The target is a pilin from Hyalangium, possibly one domain of the full protein: MSVPRQQRRPPLWLLGLLCLSCSCLGYGKTQVPECKRNLKAIFTAFMVTQNSPRGSEPPLGEQLGPLVERGNRYAYFVGEGPLEQRSGKDAQRVAGAMGVGVDLFKFQNARPLTLRDVPSAVAAEVGLHGTCPDCRLVAACAGDTDNKPLDAPDVWSISSEDRVIDGETIPAGQPYHHLWDTDD

The starting design is a 64-residue minibinder: MKKKKKKKKRLFEQFKEEFEDFMELFDKREEESDDEEDKKRYKKYKKLYYEGFQEYEKKFKKKL

Modelled complex:
Amino acid sequence: MSVPRQQRRPPLWLLGLLCLSCSCLGYGKTQVPECKRNLKAIFTAFMVTQNSPRGSEPPLGEQLGPLVERGNRYAYFVGEGPLEQRSGKDAQRVAGAMGVGVDLFKFQNARPLTLRDVPSAVAAEVGLHGTCPDCRLVAACAGDTDNKPLDAPDVWSISSEDRVIDGETIPAGQPYHHLWDTDD
Amino acid sequence: MKKKKKKKKRLFEQFKEEFEDFMELFDKREEESDDEEDKKRYKKYKKLYYEGFQEYEKKFKKKL
């Protein structure tokens, strides 16, 4: 129950009709949704660095540049604070960054998403809590993958600890889907 | 008690596999980068993450 498949594979005969539209993009077995992959990478980085003899240096937010590859359709958040901007060819690295913005250089029509686009209950939990090595992390992503800017964004989060959300126990390291960008 | 330790060991092995996949991504990104400063950053982060995993593994074994 913890790993929903939100996409359907079209029948092969329909692929012949839809190939020109590219509406099938991102639906195969190799197409783990961008946000889930990057949230797991952020989780992995946190888990291995929180107990390091060097501590969390550089801070997790400043690790996001290497963690989130250019071409991202989702913004990523590890706390409240400034975002690395990706509106130019070169990303603008930001001291004290707490997130990474959508790659607007690659996707010029994409909506620039911030933590304000994450549901307020989730947004309030995003961040590093406590003092490492006894700290915990909640990270989130938001994206607009269907090019309908008036719809709610697609929103996921991940936690370094088990959570209970709407009566469901969500294991540490398992992304949780809060909002759907489509009519699902 | 044995059932709880078996579950924790399985979760650790699952995380170890995820970490190995994570490190492969950094290897690929380092190889594909055409900016020498980014290559240096990837090398720095790979060292950081690998050393961190060694410490994570040590702490897991103590708690097991």
């Amino acid at each position: 129950m913890s790993v929903p498949r939100q996409q359907r594979r079209p029948p092969l005969w329909l692929l012949g009709l839809l190939c020109l539209s590219c509406s099938c993009l991102g639906y195969g077995k190799t197409q783990v949704p961008e946000c889930k992959r990057n949230l797991k990478a952020i989780f992995t980085a946190f888990m291995v660095t929180q107990n390091s003899p060097r501590g969390s240096e550089p801070p997790l937010g400043e690790q996001l540049g290497p963690l989130v590859e250019r071409g991202n359709r989702y913004a990523y958040f590890v706390g409240e604070g400034p975002l690395e901007q990706r509106s130019g060819k070169d990303a603008q690295r930001v001291a004290g960054a707490m997130g990474v913005g959508v790659d607007l250089f690659k996707f010029q029509n994409a909506r620039p998403l911030t933590l304000r686009d994450v549901p307020s209950a989730v947004a309030a939990e995003v961040g590093l809590h406590g003092t490492c090595p006894d700290c915990r992390l909640v990270a989130a992503c938001a994206g607009d993958t269907d090019n309908k800017p008036l719809d709610a964004p697609d929103v996921w989060s991940i936690s370094s600890e088990d959570r209970v959300i709407d009566g469901e126990t969500i294991p540490a390291g398992q992304p949780y889907h809060h909002l759907w960008d489509t009519d699902d | 008690m044995k059932k709880k330790k078996k579950k924790k060991k399985r979760l650790f092995e699952q995380f170890k596999e995820e970490f190995e996949d994570f490190m492969e991504l950094f290897d690929k990104r380092e190889e594909e980068s055409d900016d020498e400063e980014d290559k240096k950053r990837y090398k720095k982060y790979k060292k950081l993450y690998y050393e961190g995993f060694q410490e994570y593994e040590k702490k897991f074994k103590k708690k097991l």

The site centres on a pilin helix that presents a largely nonpolar face through A41, F43, T44, A45, M47 and V48. A second helical stretch of the pilin adds Q63, P66 and L67, and its loops supply the polar N51, R54, E69 and R93. The binder meets this surface with two helices. Helix 1 lays down a row of phenylalanines, while helix 2 brings tyrosines and charged side chains.

Every structure and effect on binding described here comes from computation, not experiment. Each trial mutates the incumbent, the best binder so far, and mutated positions always belong to the binder.

## Trial 1: E18D+K47I

The binder's E18, on helix 1, forms a salt bridge with pilin K40, and its K47, on helix 2, sits near the like-charged pilin R54. E18D+K47I likely disfavors complex formation.

D18 keeps the bridge and I47 makes no steady contact, while binder D38 loses its bridge to pilin R93. Removing a repulsion ought to help, so the local contacts do not explain the result.

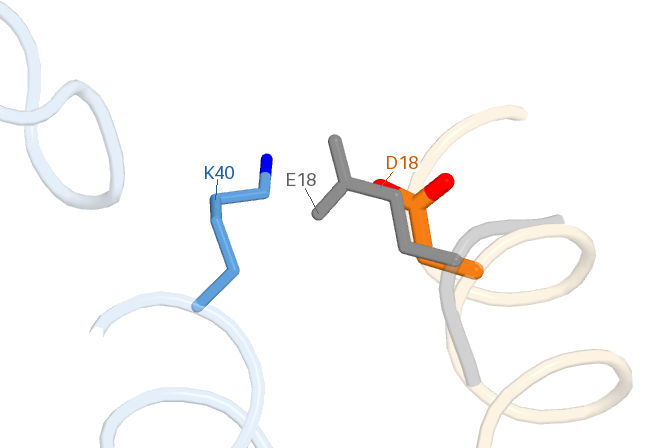
E18D beside pilin K40, with the old side chain gray, the new one orange and the target blue. The close-ups each come from a single predicted structure, whose polar contacts are dashed; the text counts only contacts that most of the models share.

## Trial 2: R41F+E51K+K59W

On helix 2, R41 lies against pilin P66 and R93, E51 pairs with pilin R54, and K59 hydrogen-bonds to pilin N51. R41F+E51K+K59W is expected to weaken binding.

F41 retains pilin P66, K51 only grazes pilin R54, and W59 rests on pilin P53. Losing the salt bridge and hydrogen bond probably outweighs the new packing.

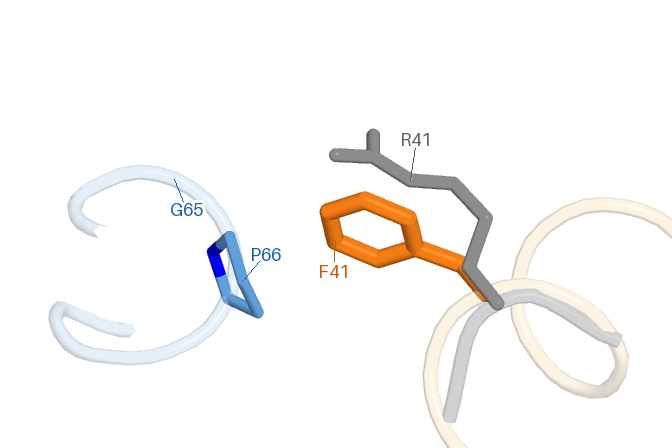
R41F near pilin G65 and P66, with the old binder laid onto the new pose.

## Trial 3: F15N+E51Q

F15, on helix 1, nestles among pilin F43, T44, M47 and V48, and E51 bridges to pilin R54. Introducing F15N+E51Q into the binder sharply lowers its predicted affinity for the target.

N15 merely brushes pilin M47, and Q51 has no steady partner. A small amide seems a poor cover for this hydrophobic patch, though the lost bridge may share the blame.

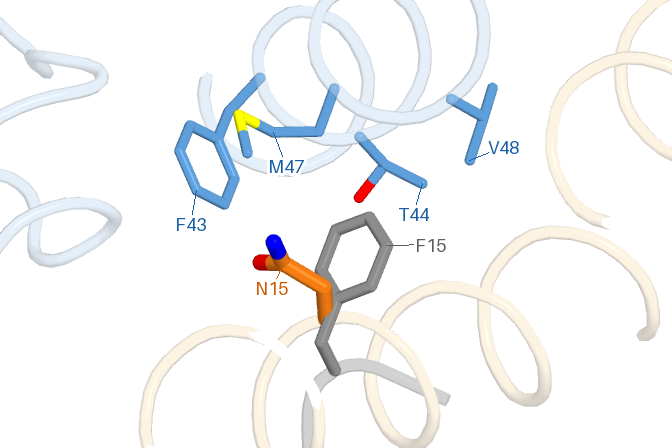
F15N among pilin F43, T44, M47 and V48.

## Trial 4: F15M+F22N+R41F

F15 covers the patch around pilin M47. Two turns along, F22 contacts pilin A41, T44, A45 and L67, while R41 meets pilin P66 and R93. The affinity prediction for F15M+F22N+R41F is a steep decline from the incumbent.

The pose shifts. M15 holds only pilin F43 and M47, N22 scarcely reaches the surface, and F41 keeps both neighbours. Thinner hydrophobic packing along helix 1 is the likely cost, despite new contacts nearer the binder's N-terminus.

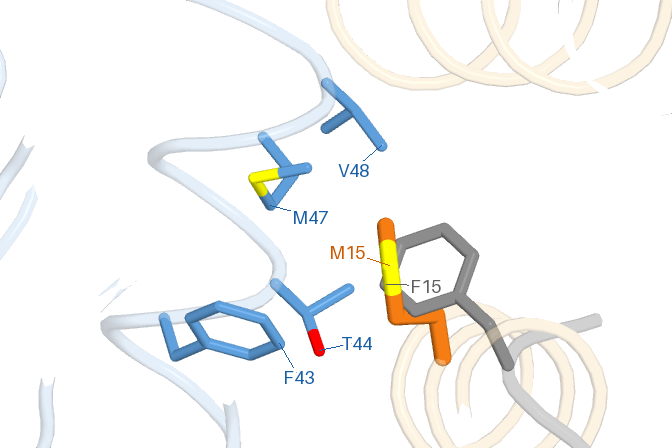
F15M with pilin F43, T44, M47 and V48.

## Trial 5: K7R+E18L+F22L

On helix 1, K7 has no steady contact, E18 pairs with pilin K40, and F22 spans pilin A41, T44, A45 and L67. The K7R+E18L+F22L variant, set against the incumbent, is predicted to be a stronger binder, and all three mutations carry forward.

R7 stays free, L18 lies across pilin K40, F43 and T44, and L22 keeps pilin T44 and A45. Extending the nonpolar face at position 18 plausibly repays the lost salt bridge, since exposed ion pairs compete with water, but no mutation is tested alone.

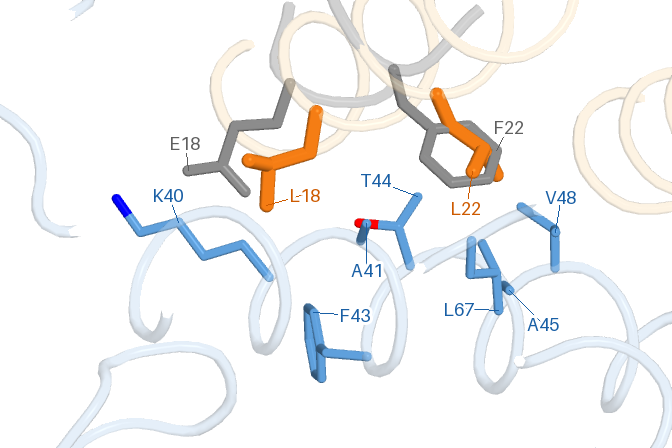
F22L and E18L against pilin K40, F43, T44, A45 and L67.

## Trial 6: D38R+Y45R

On helix 2, D38 bridges to pilin R93, and Y45 rests on pilin P58, Q63 and P66. D38R+Y45R likely leaves complex formation about unchanged, and the incumbent stays.

R38 has no steady partner and R45 keeps only pilin Q63, while binder F19 gains pilin T44. Either the lost contacts matter little or small gains offset them.

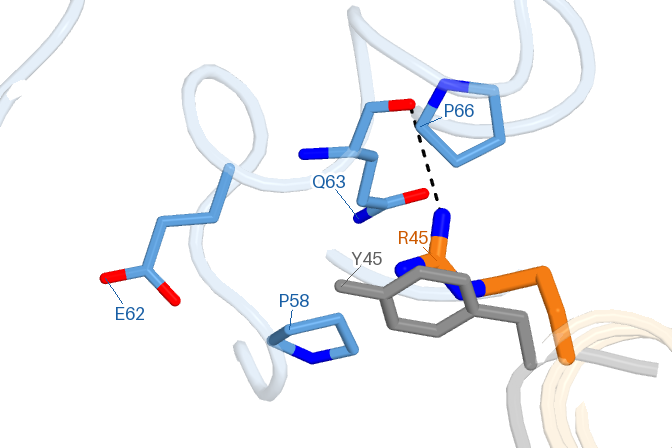
Y45R beside pilin P58, E62, Q63 and P66.

## Trial 7: D21P+F53Y

D21, within helix 1, makes no steady contact, and F53, on helix 2, grazes pilin V48. D21P+F53Y is expected to weaken binding.

Neither position gains a partner, but the pose moves: binder F15 loses pilin F43, and binder L22 loses pilin A45. Proline cannot donate a backbone hydrogen bond, so it may distort the helix carrying both.

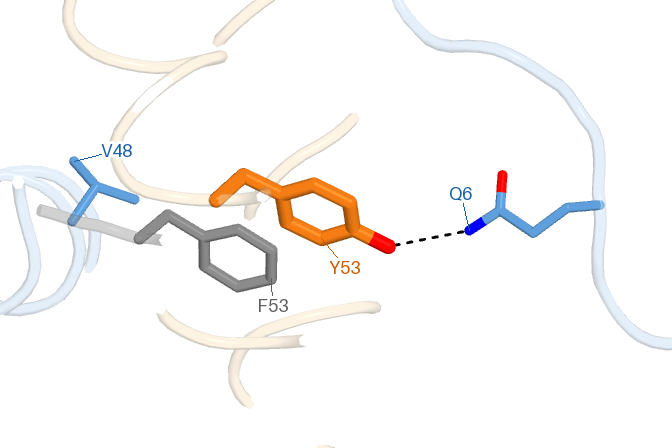
F53Y with pilin Q6 and V48.

## Trial 8: E55Y+K59H

Late in helix 2, E55 leans on pilin N51 and K59 hydrogen-bonds to the same residue. Introducing E55Y+K59H lowers the binder's computed affinity.

Y55 settles on pilin P53, and H59 loses touch with the target. Giving up pilin N51 probably costs more than the aromatic contact returns.

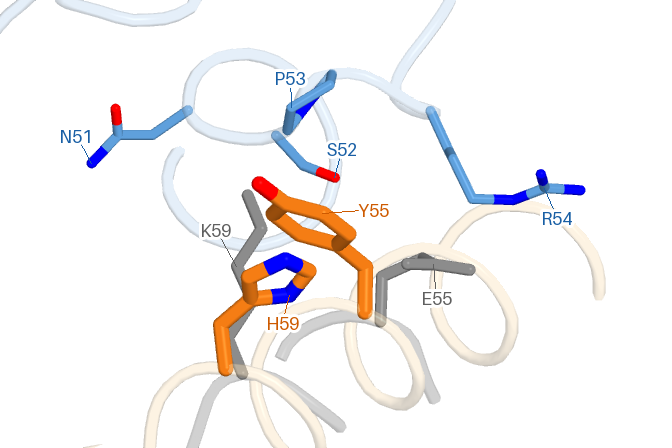
E55Y and K59H along pilin N51, S52, P53 and R54.

## Trial 9: F26M+R29Y+D38W

On helix 1, F26 covers pilin P66 and L67, while R29 hydrogen-bonds to the pilin P66 backbone and touches pilin E69. D38 pairs with pilin R93. For F26M+R29Y+D38W, modelled affinity shows a large decline from the incumbent.

In a shifted pose, M26 hardly reaches pilin P66, Y29 keeps only pilin E69, and W38 meets pilin P66. Because trial 6 tolerates losing the D38 bridge, the lost ring and backbone hydrogen bond are likelier causes.

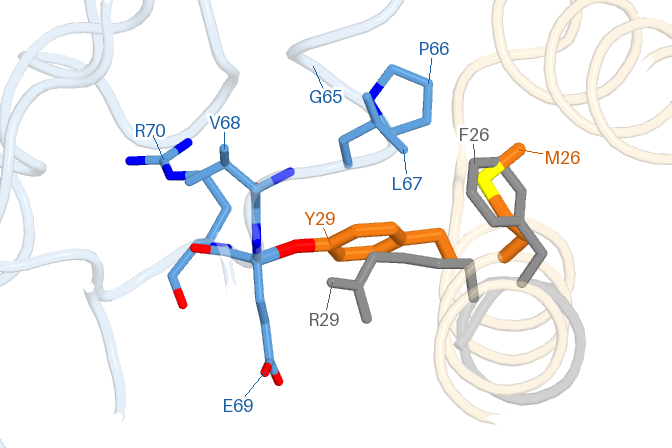
R29Y and F26M around pilin P66, L67 and E69.

## Trial 10: L11R+L48I

L11, on helix 1, has no steady contact, and L48, on helix 2, sits against pilin T49 and E57. Set against the incumbent, L11R+L48I is a stronger binder in the prediction, and both mutations carry forward.

R11 forms a salt bridge with pilin D162, whereas I48 only skims its surroundings. The long, positive arginine reaching an acidic loop residue is the more plausible source of the gain.

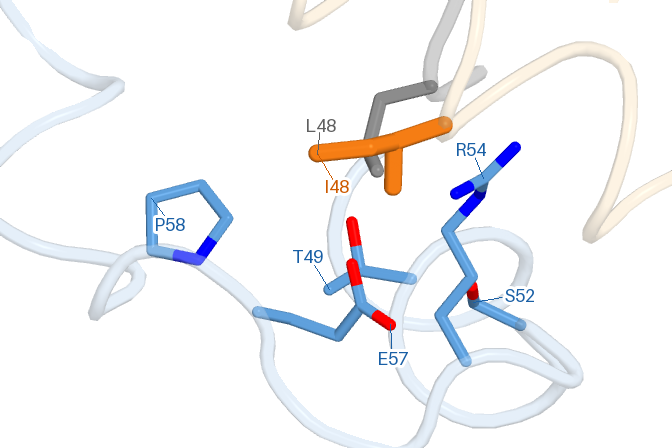
L48I near pilin T49, S52, E57 and P58.

## Trial 11: L18I+I48M+E51D

L18 spans pilin K40, F43 and T44, I48 lightly touches the region around pilin T49, and E51 contacts pilin P53 while bridging to pilin R54. L18I+I48M+E51D likely disfavors complex formation.

M48 packs against pilin T49, E57 and P58, and D51 keeps the bridge, but I18 retains only pilin K40. Isoleucine branches close to the backbone and may lack the shape needed here.

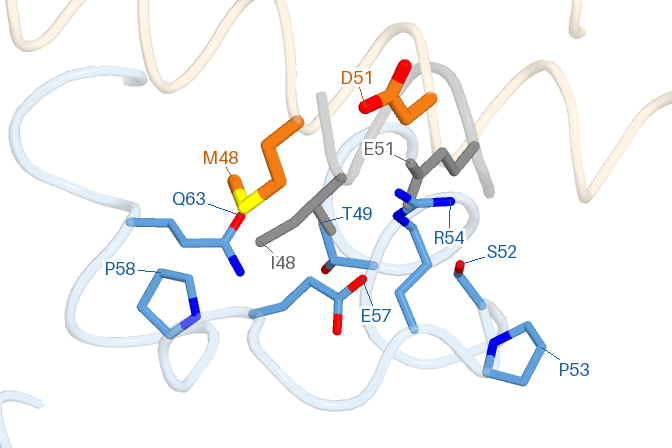
I48M and E51D with pilin T49, R54, E57 and P58.

## Trial 12: R11L+F26W+Y42V

R11 pairs with pilin D162, F26 covers pilin P66 and L67, and Y42 meets pilin P66 from helix 2. R11L+F26W+Y42V is expected to weaken binding greatly.

L11 and V42 make no steady contact. W26 keeps both partners, yet binder F15, L18 and L22 each lose some packing. The bulkier ring may unseat helix 1, compounding the other losses.

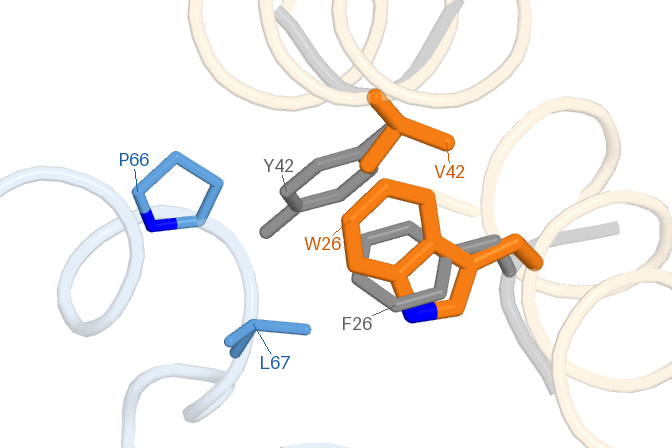
F26W and Y42V at pilin P66 and L67, with the old binder laid onto the new pose.

## Trial 13: K47Y+Y49H+E51Y

K47 and E51 both lie near pilin R54, the first as a like charge and the second in a salt bridge. Y49, also on helix 2, contacts pilin A45 and V48 and hydrogen-bonds to pilin Q63. Introducing K47Y+Y49H+E51Y lowers predicted affinity.

Neither new tyrosine finds a steady partner. H49 preserves the hydrogen bond but loses pilin A45. Reduced packing and the missing bridge could both contribute.

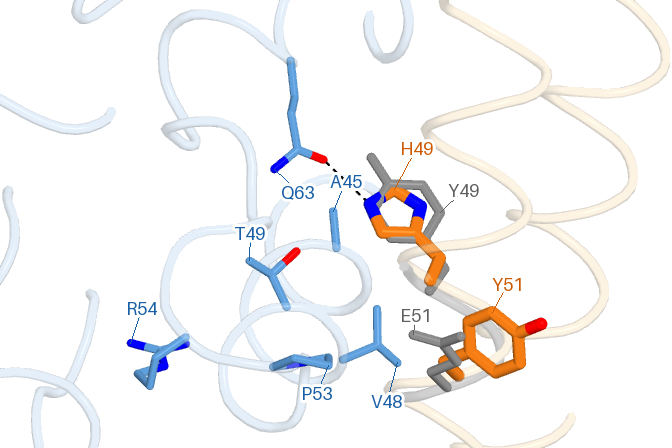
Y49H and E51Y with pilin A45, V48, R54 and Q63.

## Trial 14: L22I+E51F

L22 rests on pilin T44 and A45, and E51 engages pilin P53 and R54. The affinity prediction for L22I+E51F is a decline from the incumbent.

I22 trades pilin A45 for pilin A41, and F51 makes no steady contact. Binder E55 and K59 also release pilin N51, suggesting that a looser hold on this polar loop is part of the cost.

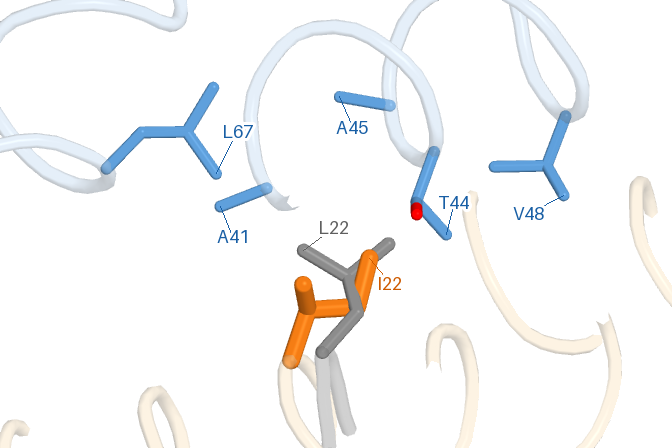
L22I against pilin A41, T44 and A45.

## Trial 15: R11N+Y42R

R11 bridges to pilin D162, and Y42 lies on pilin P66. The R11N+Y42R variant is modelled as a weaker binder than the incumbent.

R42 still touches pilin P66 and adds a hydrogen bond to its backbone, but the short, neutral N11 has no partner. This fits a useful role for the R11 bridge, although losing the tyrosine ring may matter too.

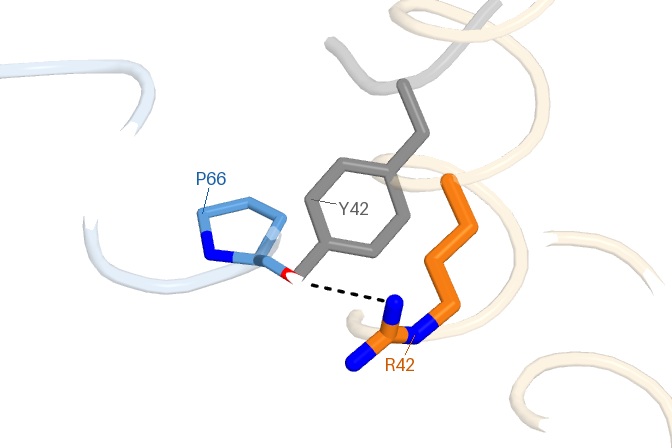
Y42R beside pilin P66.

## Trial 16: F15L+F19K+I48V

F15 covers pilin F43, T44, M47 and V48, F19 grazes pilin T44 and V48, and I48 sits loosely near pilin P58. F15L+F19K+I48V likely disfavors complex formation.

The pose shifts, with L15 keeping only pilin T44 and M47. K19 stays marginal, and binder V48 settles on pilin P58. Leucine probably underfills the patch, while lysine brings charge near a nonpolar surface.

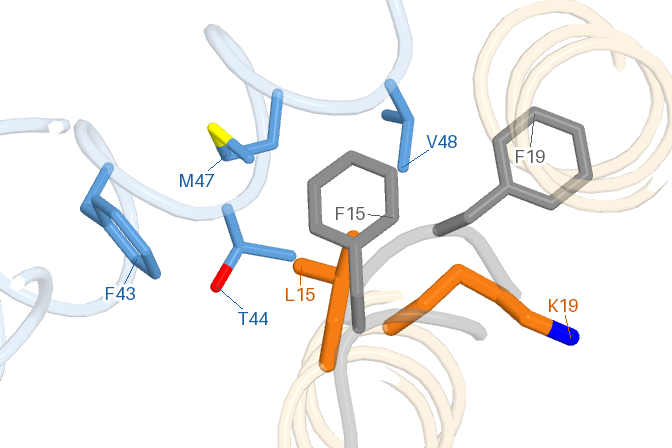
F15L and F19K over pilin F43, T44, M47 and V48.

## Trial 17: L22N+F26V+K59R

L22 contacts pilin T44 and A45, F26 covers pilin P66 and L67, and K59 hydrogen-bonds to pilin N51. L22N+F26V+K59R is expected to weaken binding severely.

N22 sits on pilin A41 and T44, and V26 falls short of the target. R59 bonds to the pilin N51 backbone and touches pilin P53, apparently too little to replace the hydrophobic packing.

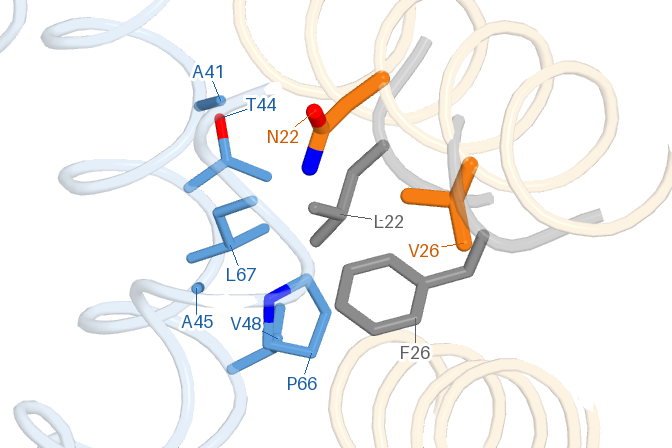
L22N and F26V with pilin A41, T44, A45, P66 and L67.

## What this target wants

The best design carries K7R+E18L+F22L from trial 5 and L11R+L48I from trial 10: MKKKKKRKKRRFEQFKELFEDLMELFDKREEESDDEEDKKRYKKYKKIYYEGFQEYEKKFKKKL

It is predicted to bind far better than the starting design, and its interface is modelled with confidence.

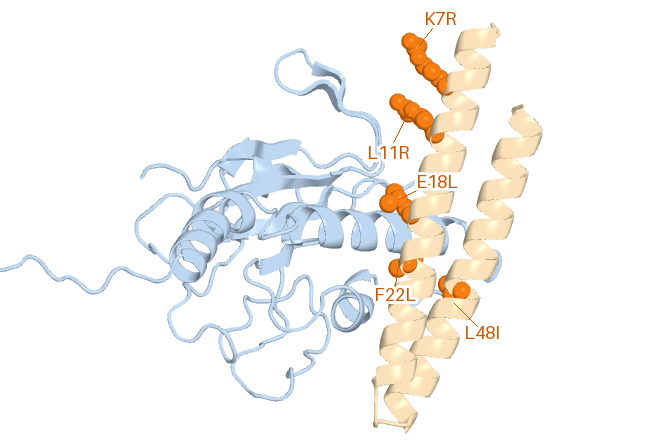
The final complex, with the target pale blue, the binder pale orange and side chains that differ from the start as orange spheres.

Because mutations always arrive in groups, preferences at single positions are inferences. The predictions favor a hydrophobic stripe on binder helix 1: F15 over pilin F43, T44, M47 and V48, leucines at 18 and 22 around pilin T44, and F26 on pilin P66 and L67. From helix 2, they favor keeping Y42 on pilin P66 and Y49, which combines packing with a hydrogen bond to pilin Q63.

Around this core, they favor long polar side chains with matching partners: binder R11 with pilin D162, binder R29 with the pilin P66 backbone, binder E51 with pilin R54, and binder K59 with pilin N51. Binder positions 38 and 45 appear more tolerant.

The predictions disfavor smaller or polar residues at binder position 15, asparagine at 22, isoleucine at 18 or 22, and either shrinking or enlarging F26. They also argue against proline within helix 1, and against exchanging the polar partners of the pilin's loops for aromatic rings.